Student: A tryptophan stands out in a helical stretch rich in aromatic residues on our target, a bacterial type-4 uracil-DNA glycosylase.

The target sequence is: MTERPEQPDWLKEIEAFFEWYTDLFGNQFYLQEEVEEPAVPSATHAAPTPAKPKTPRVRKEHPLTPLQKFFQEIKDCQKCALGKTRTKFVFGVGNEHADIMFVGEAPGRDEDLQGEPFVGRAGQLLTRMLEHIHLKREDVYIANILKCRPPNNRDPLPEEVRECIPYLHRQIEMIQPKVLVALGRVAAQNLLNTKQSLSQLRGKVMEYRGIPMIITYHPAAVLRNMNLLDVALEDFRFIARFVKEVVDKPKNS

The starting design, a 90-residue minibinder, is: SRILREMRKALRSLRKLGKKVDASNAIRGMERVIENYDELSIKDMLMELYAIFMTVKKIYKLSDDPEVEAMSESTMFKITRVMYMLYRLL

The two are predicted to dock like this:
Amino acid sequence: MTERPEQPDWLKEIEAFFEWYTDLFGNQFYLQEEVEEPAVPSATHAAPTPAKPKTPRVRKEHPLTPLQKFFQEIKDCQKCALGKTRTKFVFGVGNEHADIMFVGEAPGRDEDLQGEPFVGRAGQLLTRMLEHIHLKREDVYIANILKCRPPNNRDPLPEEVRECIPYLHRQIEMIQPKVLVALGRVAAQNLLNTKQSLSQLRGKVMEYRGIPMIITYHPAAVLRNMNLLDVALEDFRFIARFVKEVVDKPKNS
Amino acid sequence: SRILREMRKALRSLRKLGKKVDASNAIRGMERVIENYDELSIKDMLMELYAIFMTVKKIYKLSDDPEVEAMSESTMFKITRVMYMLYRLL
């Protein structure tokens, strides 16, 4: 007589649902069901920009970092037609000295309105996938191929990429991340200047100008097809292992 | 009961969403679960709520309206909480 673990298919499905929901939205659904909820539709964990420390009584203006100077230099860009239709220029956000830099495709509606990359539905999933590997948005740098939203979230046009991608190349040079992560086909193909499919590029360590680059699904693609979630989370676990093994040399502590 | 109270919160959230987009199937589904609470098994309630969740998830995925997105996400949370409360009774 061997083991007899038998759960009905419907119960397995419900348990898989809770695992899936937790991976995407967190596990707060099981905490304190008796708590008086404020009517806050945007959820309880806001992702505010990092709070700036309050300076001492005598204030002294800090000089701009090279990356901040670059932002000031390009924030009013009108080199392509998207400059005429954007609400806000979406430069990037995060740690200017990050070991890991994430690169997506282009701003969506929420990003355009807020001026920050990855703050809409896809951005919230990215945040939870980072949490899955014990990282916060503040620990990394996040940017896109394009700095301006394409109308109706259409795919970027080749001329838009040509005009805008030099800014991303400059950001990478200034940040000098130890690892790049391309989120989706558009980011990967334009950074590598290749026509290879995502399936051909994913699961390998590629290279961008001497920097190791790992390619995975764009979070928006995962939202459209939840069958990709487990694979995407595995890619994030691989990123975490790779960073420890390649960037954190054994003797660096 | 506490579960019925949370189901009614989810229904109110669905009705608010329904003022912005067609959520009628989800609303009718939640109404059925609440109306038949004493007669449905935990399994039947869970599977109905799961179907309702998937309807709201589709609205969430397809919407370009930030208000609809926020309302859908809040509604998904409330449905998931009710499902978990029922699951713990197994």

How do we judge mutations against the site around that tryptophan, target W20?

Tutor: Structures and binding outcomes alike are computed here, with nothing measured. Each candidate is made from the running best, initially the starting design, and compared with it. Mutations always refer to the binder.

Student: What happens with D65→F in a loop and F77→Q in helix 4?

Tutor: Predicted binding is about the same, so neither is kept. Neither this candidate nor the starting design can be placed reliably on the target, leaving no contacts to interpret.

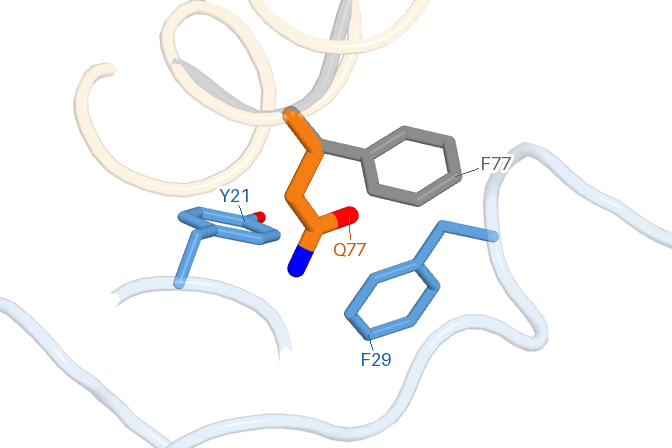
F77→Q near target Y21 and F29, with the binders overlaid, the old side chain gray, the new one orange and target residues blue. Dashes in these pictures mark polar contacts in a single prediction; the text goes by what most predictions agree on, which may be fewer bonds.

Student: And F77→W, K78→I, R81→A and Y87→L, all in helix 4?

Tutor: This candidate is predicted to bind more weakly and is dropped. It trades positive charges for nonpolar side chains and alters two aromatics, but its placement is also uncertain, so the cause is unclear.

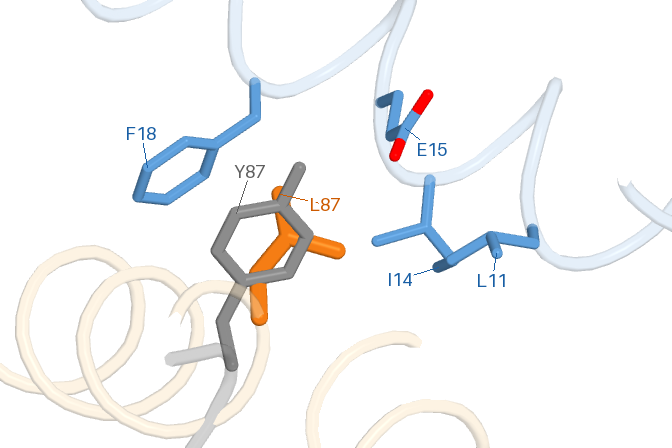
Y87→L beside target L11, I14, E15 and F18.

Student: What about L90→V, at the binder's very end?

Tutor: It makes little difference to predicted binding, and the starting design stays. The smaller valine rests against target W10 and L11, though there is no dependable position for the original leucine to compare it with.

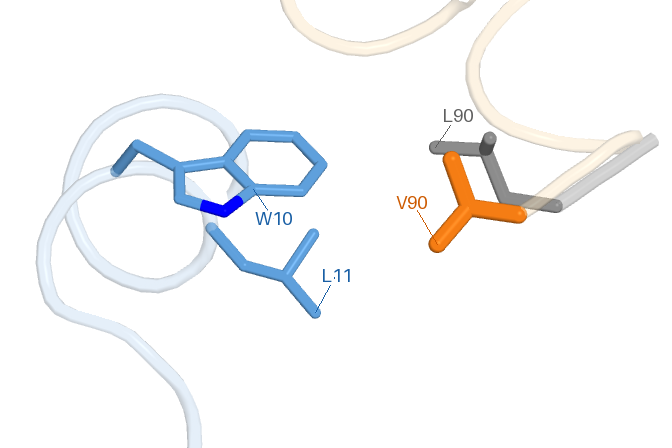
L90→V with target W10 and L11.

Student: How do Y60→H and K61→M in helix 3 fare?

Tutor: With both, the binder is predicted to bind more tightly, and it becomes the running best. It now has a defined placement, yet H60 only grazes target S199, and M61, an uncharged replacement for lysine, finds no lasting partner. These contacts don't explain the gain.

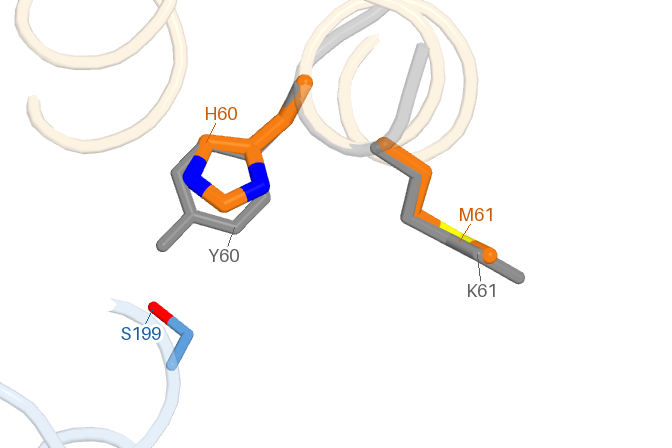
Y60→H and K61→M on overlaid binders, with target S199.

Student: Suppose we combine F53→L in helix 3 with Y87→K.

Tutor: The result is predicted to bind more weakly, so both are discarded. In the running best, F53 nestles among target F17, W20 and Y21, while Y87 lies against target L11, E15 and F18 and hydrogen-bonds to E15. Without these rings the placement becomes uncertain, suggesting that at least one helps seat the binder.

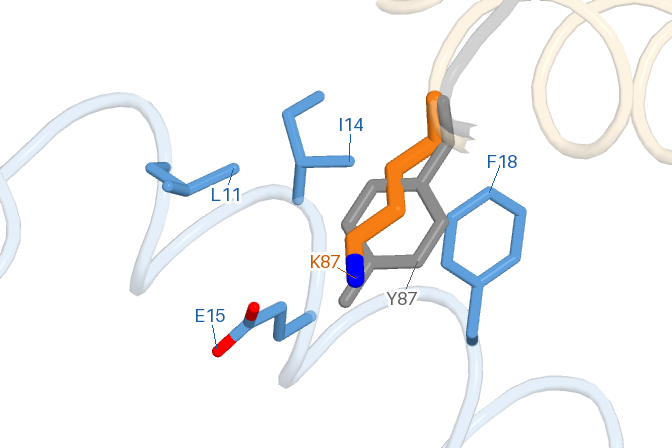
Y87→K on overlaid binders, near target L11, I14, E15 and F18.

Student: What does K57→Y in helix 3 do alone?

Tutor: It gives a binder predicted to bind more tightly, and is carried forward. Lysine already leans on target W20; tyrosine keeps that contact and also reaches target F25. A broad ring probably suits this aromatic surface better than a flexible, charged chain.

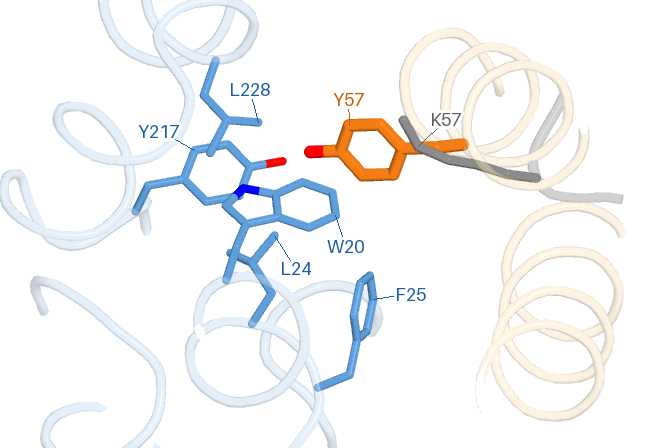
K57→Y among target W20, L24, F25, Y217 and L228.

Student: And L46→D with M54→G, in the same helix?

Tutor: That candidate is predicted to bind far more weakly and is rejected. Beforehand, L46 merely brushes target W10 and I14, and M54 has no consistent contact; afterwards, the binder has no reliable placement. Such light contacts hardly explain the loss. Charge near a nonpolar patch may be costly, or glycine may destabilize the helix.

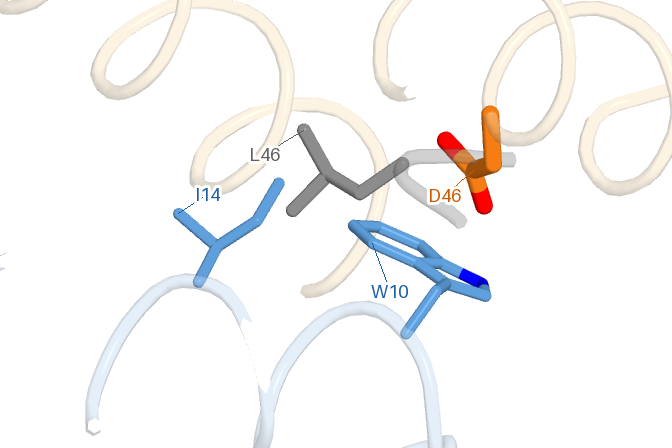
L46→D beside target W10 and I14.

Student: What comes of M76→V and T80→V in helix 4?

Tutor: The binder is predicted to bind more weakly, so neither stays. M76 touches target F25, which the shorter valine no longer does. V80 sits among target F17, F18, Y21 and F29, just as threonine does. Lost reach at 76 could matter, as could the missing hydroxyl at 80.

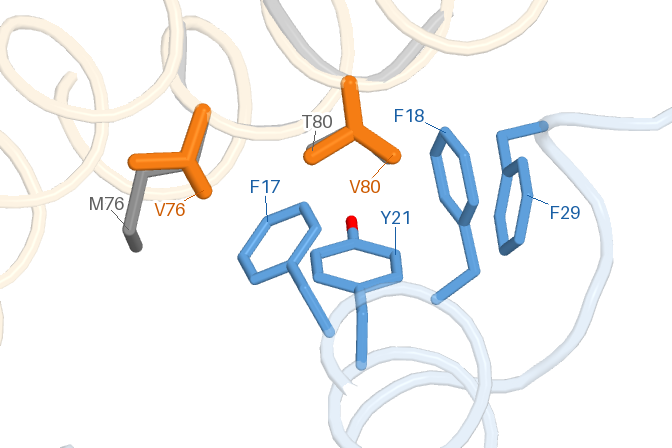
T80→V and M76→V on overlaid binders, with target F17, F18, Y21 and F29.

Student: How about H60→W in helix 3 and E73→V in helix 4?

Tutor: This pairing is predicted to bind far more tightly and becomes the running best. Previously H60 hydrogen-bonds to target S199, while E73 touches target F25 and hydrogen-bonds to target S197. Now the binder shifts: W60 lies against target R128, with a backbone hydrogen bond to it, and V73 has no stable contact.

Binder Y57 also gains contact and a hydrogen bond with target H132, and binder K58 meets target L229. Tryptophan offers arginine a broad face, but the benefit may come from the whole repositioning, and neither mutation can take sole credit.

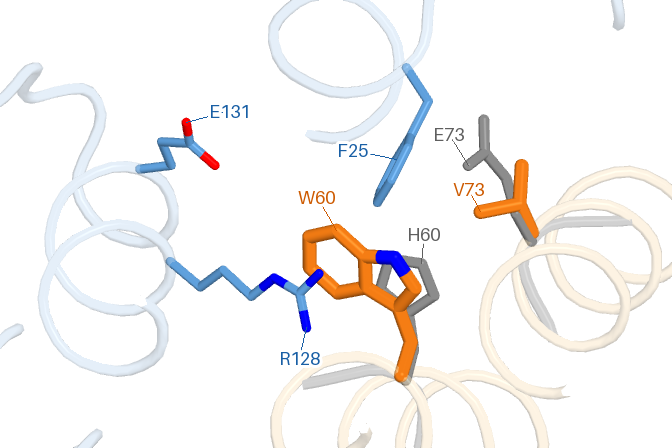
H60→W and E73→V on overlaid binders, with target F25, R128 and E131.

Student: What if Y57→F accompanies T80→V?

Tutor: Then the design is predicted to bind far more weakly, and the running best stands. Lacking a hydroxyl, F57 loses the hydrogen bond to target H132 and touches target W20 and L24 instead of W20, F25 and H132. V80 keeps threonine's neighbours. Binder K58 loses its salt bridge to target D230, and binder W60 and M61 lose their backbone hydrogen bonds to target R128. The tyrosine may hold this region in register, though T80→V could contribute.

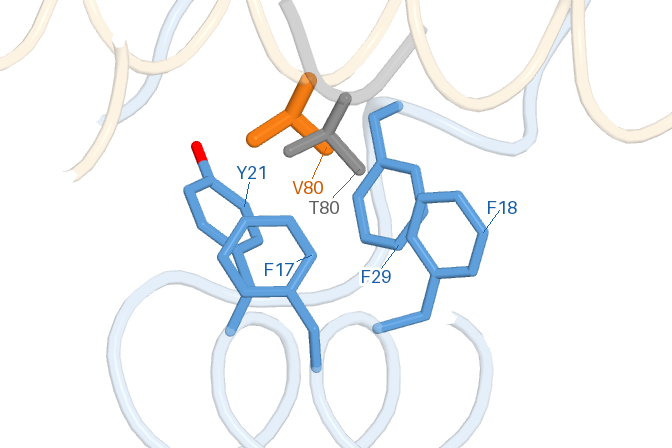
T80→V surrounded by target F17, F18, Y21 and F29.

Student: Take Y57→I, K58→R and L62→S in helix 3, plus Y87→H. What follows?

Tutor: This version is predicted to bind far more weakly and is set aside. I57 retains only target W20. R58 loses lysine's contacts with target L229 and D230 despite keeping the charge, and small, polar S62 gives up leucine's contacts with target L125, M226 and L229. H87 keeps target F18 and the E15 hydrogen bond but loses L11. The binder shifts, and its backbone bonds to target R128 go too, so blame cannot be assigned to one mutation.

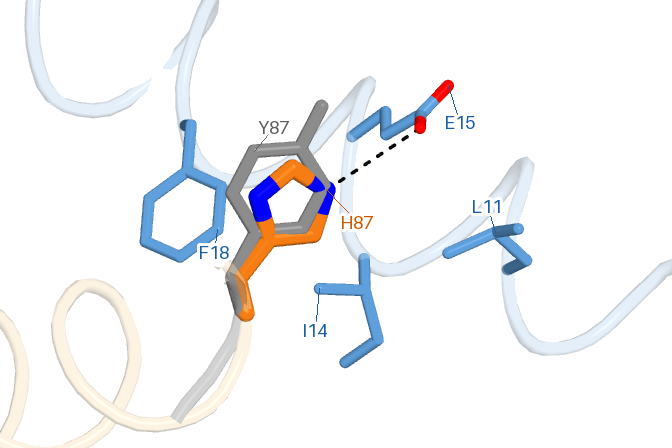
Y87→H on overlaid binders, beside target L11, I14, E15 and F18.

Student: Back at the chain's end, what does L90→T do?

Tutor: Predicted binding is essentially unchanged, and leucine stays. It rests on target W10, whereas threonine only skims target W10 and L11. Together with the valine result, this suggests a tolerant position.

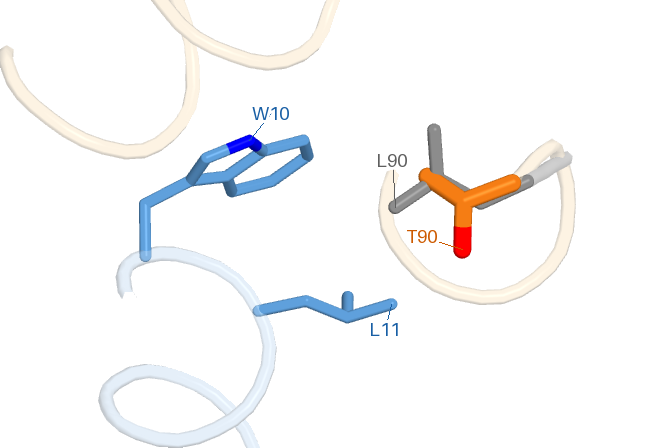
L90→T near target W10 and L11.

Student: And Y57→F paired with M76→Y?

Tutor: They yield a candidate predicted to bind far more weakly, which is not kept. F57 touches target W20 and F25 but loses H132, while Y76 adds target Y21 to methionine's F25 contact. The binder shifts, bringing its Y50 to target E13 and its M54 to target M226, but separating its K58 from target L229 and D230, and its M61 no longer rests against target R128. Both F57 candidates lose the H132 bond and the D230 salt bridge, which points to the hydroxyl without isolating it.

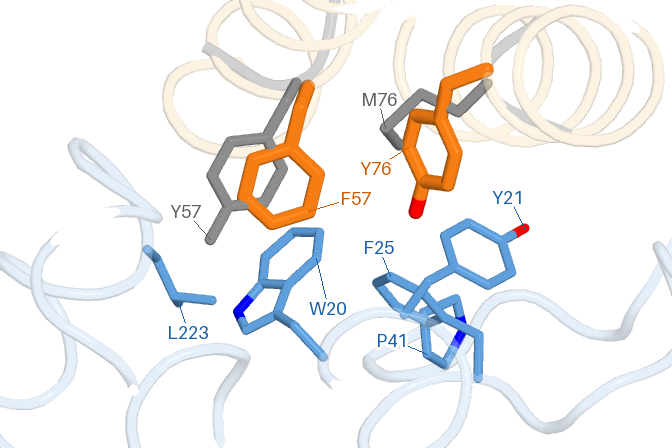
Y57→F and M76→Y on overlaid binders, with target W20, Y21, F25, P41 and L223.

Student: What about T55→E and W60→F in helix 3, with T80→V and R81→K in helix 4?

Tutor: The combination is predicted to bind more weakly and is dropped. Position 55 has no regular partner either way. F60 keeps the backbone bond to target R128, but its packing moves to target V40 and P41. V80 keeps the same neighbours, and K81 trades target V35 for glancing contacts with F29, L31, E33 and E34. Elsewhere, target F25 passes from binder Y57 to V73, and binder M61 swaps target L233 for L229. No single cause stands out.

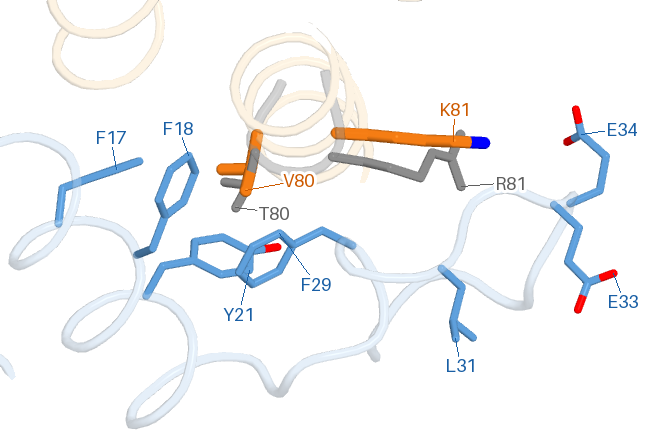
T80→V and R81→K with target F17, F18, Y21, F29, L31, E33 and E34.

Student: How does Y84→R in helix 4 fare by itself?

Tutor: With arginine there, the binder is predicted to bind far more weakly, so tyrosine remains. Y84 fits against target F18, F29 and Y30, while arginine retains only F18. The binder shifts, parting its Y57 from target H132 and its K58 from target L229; new contacts with target E13 and M226 apparently don't compensate. The ring probably anchors an orientation on which distant contacts depend.

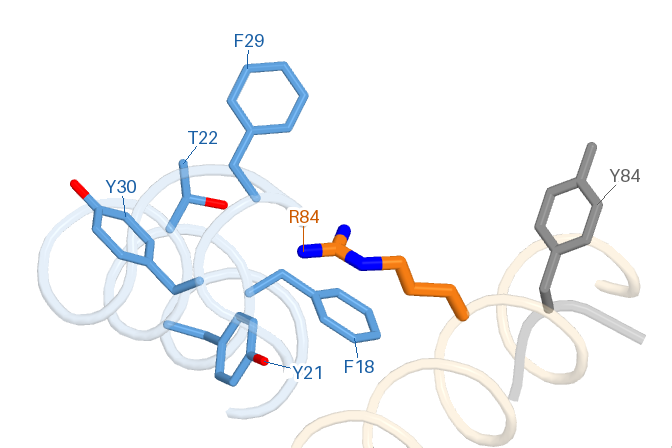
Y84→R among target F18, Y21, T22, F29 and Y30.

Student: What happens with M61→I and F77→L?

Tutor: This candidate is predicted to bind more weakly, and neither mutation is retained. M61 now stretches across target L125, R128, M129 and L233; isoleucine keeps the R128 backbone bond but contacts only R128 and L229. L77 holds target Q28 and F29 but loses V35. Reduced nonpolar contact may outweigh a new salt bridge between binder R81 and target E34.

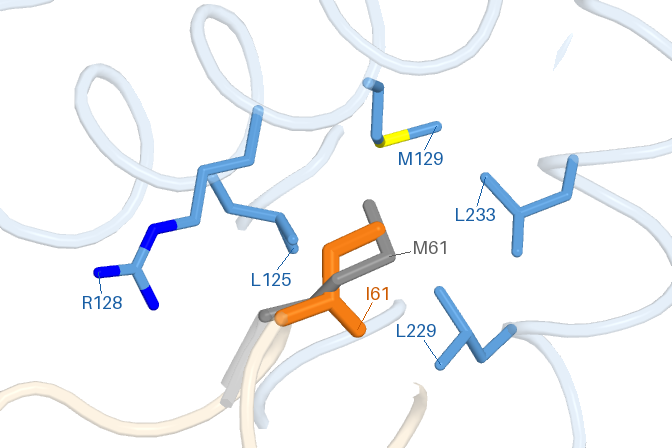
M61→I beside target L125, R128, M129, L229 and L233.

Student: And D64→W in the loop, with M76→Y, F77→N and R81→E?

Tutor: The design is predicted to bind more tightly, so all four are carried forward. W64 exchanges aspartate's salt bridge with target R121 for broader packing across target G120, R121 and Q124. Y76 touches target F25, as methionine does. N77 gives up target Q28, F29 and V35 but hydrogen-bonds to Y21, and E81 loses target V35. Binder M61 swaps target M129 for L229, and binder Y57 loses target F25. The added loop surface and new hydrogen bond are plausible contributors, but neither is tested alone.

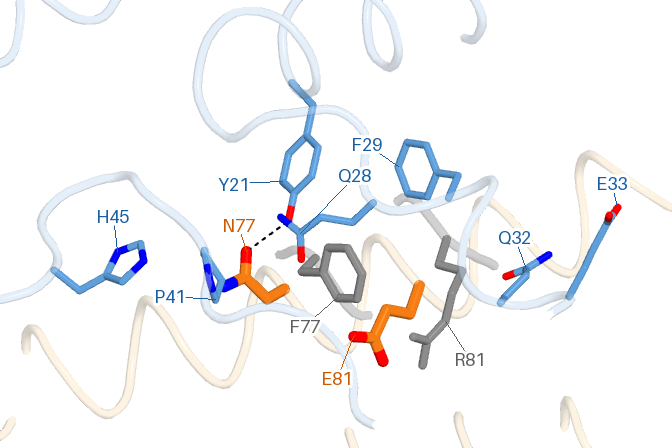
F77→N and R81→E with target Y21, Q28, F29, Q32, E33, P41 and H45.

Student: Which design is best overall?

Tutor: That last candidate, which has a confidently modelled interface and is predicted to bind far more tightly than the start. It carries K57→Y, Y60→W, K61→M, D64→W, E73→V, M76→Y, F77→N and R81→E.

Its sequence is: SRILREMRKALRSLRKLGKKVDASNAIRGMERVIENYDELSIKDMLMELYAIFMTVYKIWMLSWDPEVEAMSVSTYNKITEVMYMLYRLL

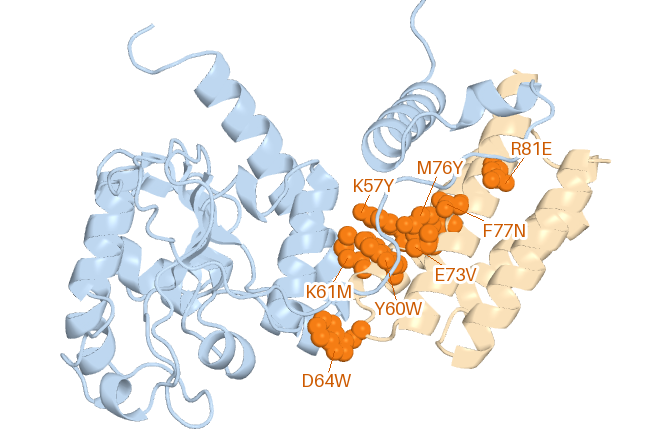
The whole final complex, with the target pale blue, the binder pale orange and side chains that differ from the start as orange spheres.

Student: So what does this target want from a binder?

Tutor: The predictions favor covering two neighbouring surfaces. On the target's aromatic stretch, from F17 to F29, they favor rings at binder F53, Y57, Y84 and Y87, with T80 tucked in alongside. Single mutations give the clearest support to tyrosine at 57 and 84. Y57 links target W20 to H132, Y84 covers target F18 and F29, and Y87 adds a hydrogen bond to target E15.

On the surface around target L125, R128 and L229, they favor nonpolar side chains at binder M61 and L62, tryptophans at 60 and 64, and backbone hydrogen bonds to target R128, although that evidence comes from grouped mutations. The final model also pairs binder K58, E69 and R88 with the oppositely charged target D230, R128 and E33, respectively. Binder position 90 appears forgiving.

The predictions argue against arginine at binder position 84. With less certainty about individual causes, they also disfavor replacing the binder's F53 or Y87, removing its Y57 hydroxyl, shortening its M61 or L62, putting valine at 80, or combining aspartate at 46 with glycine at 54.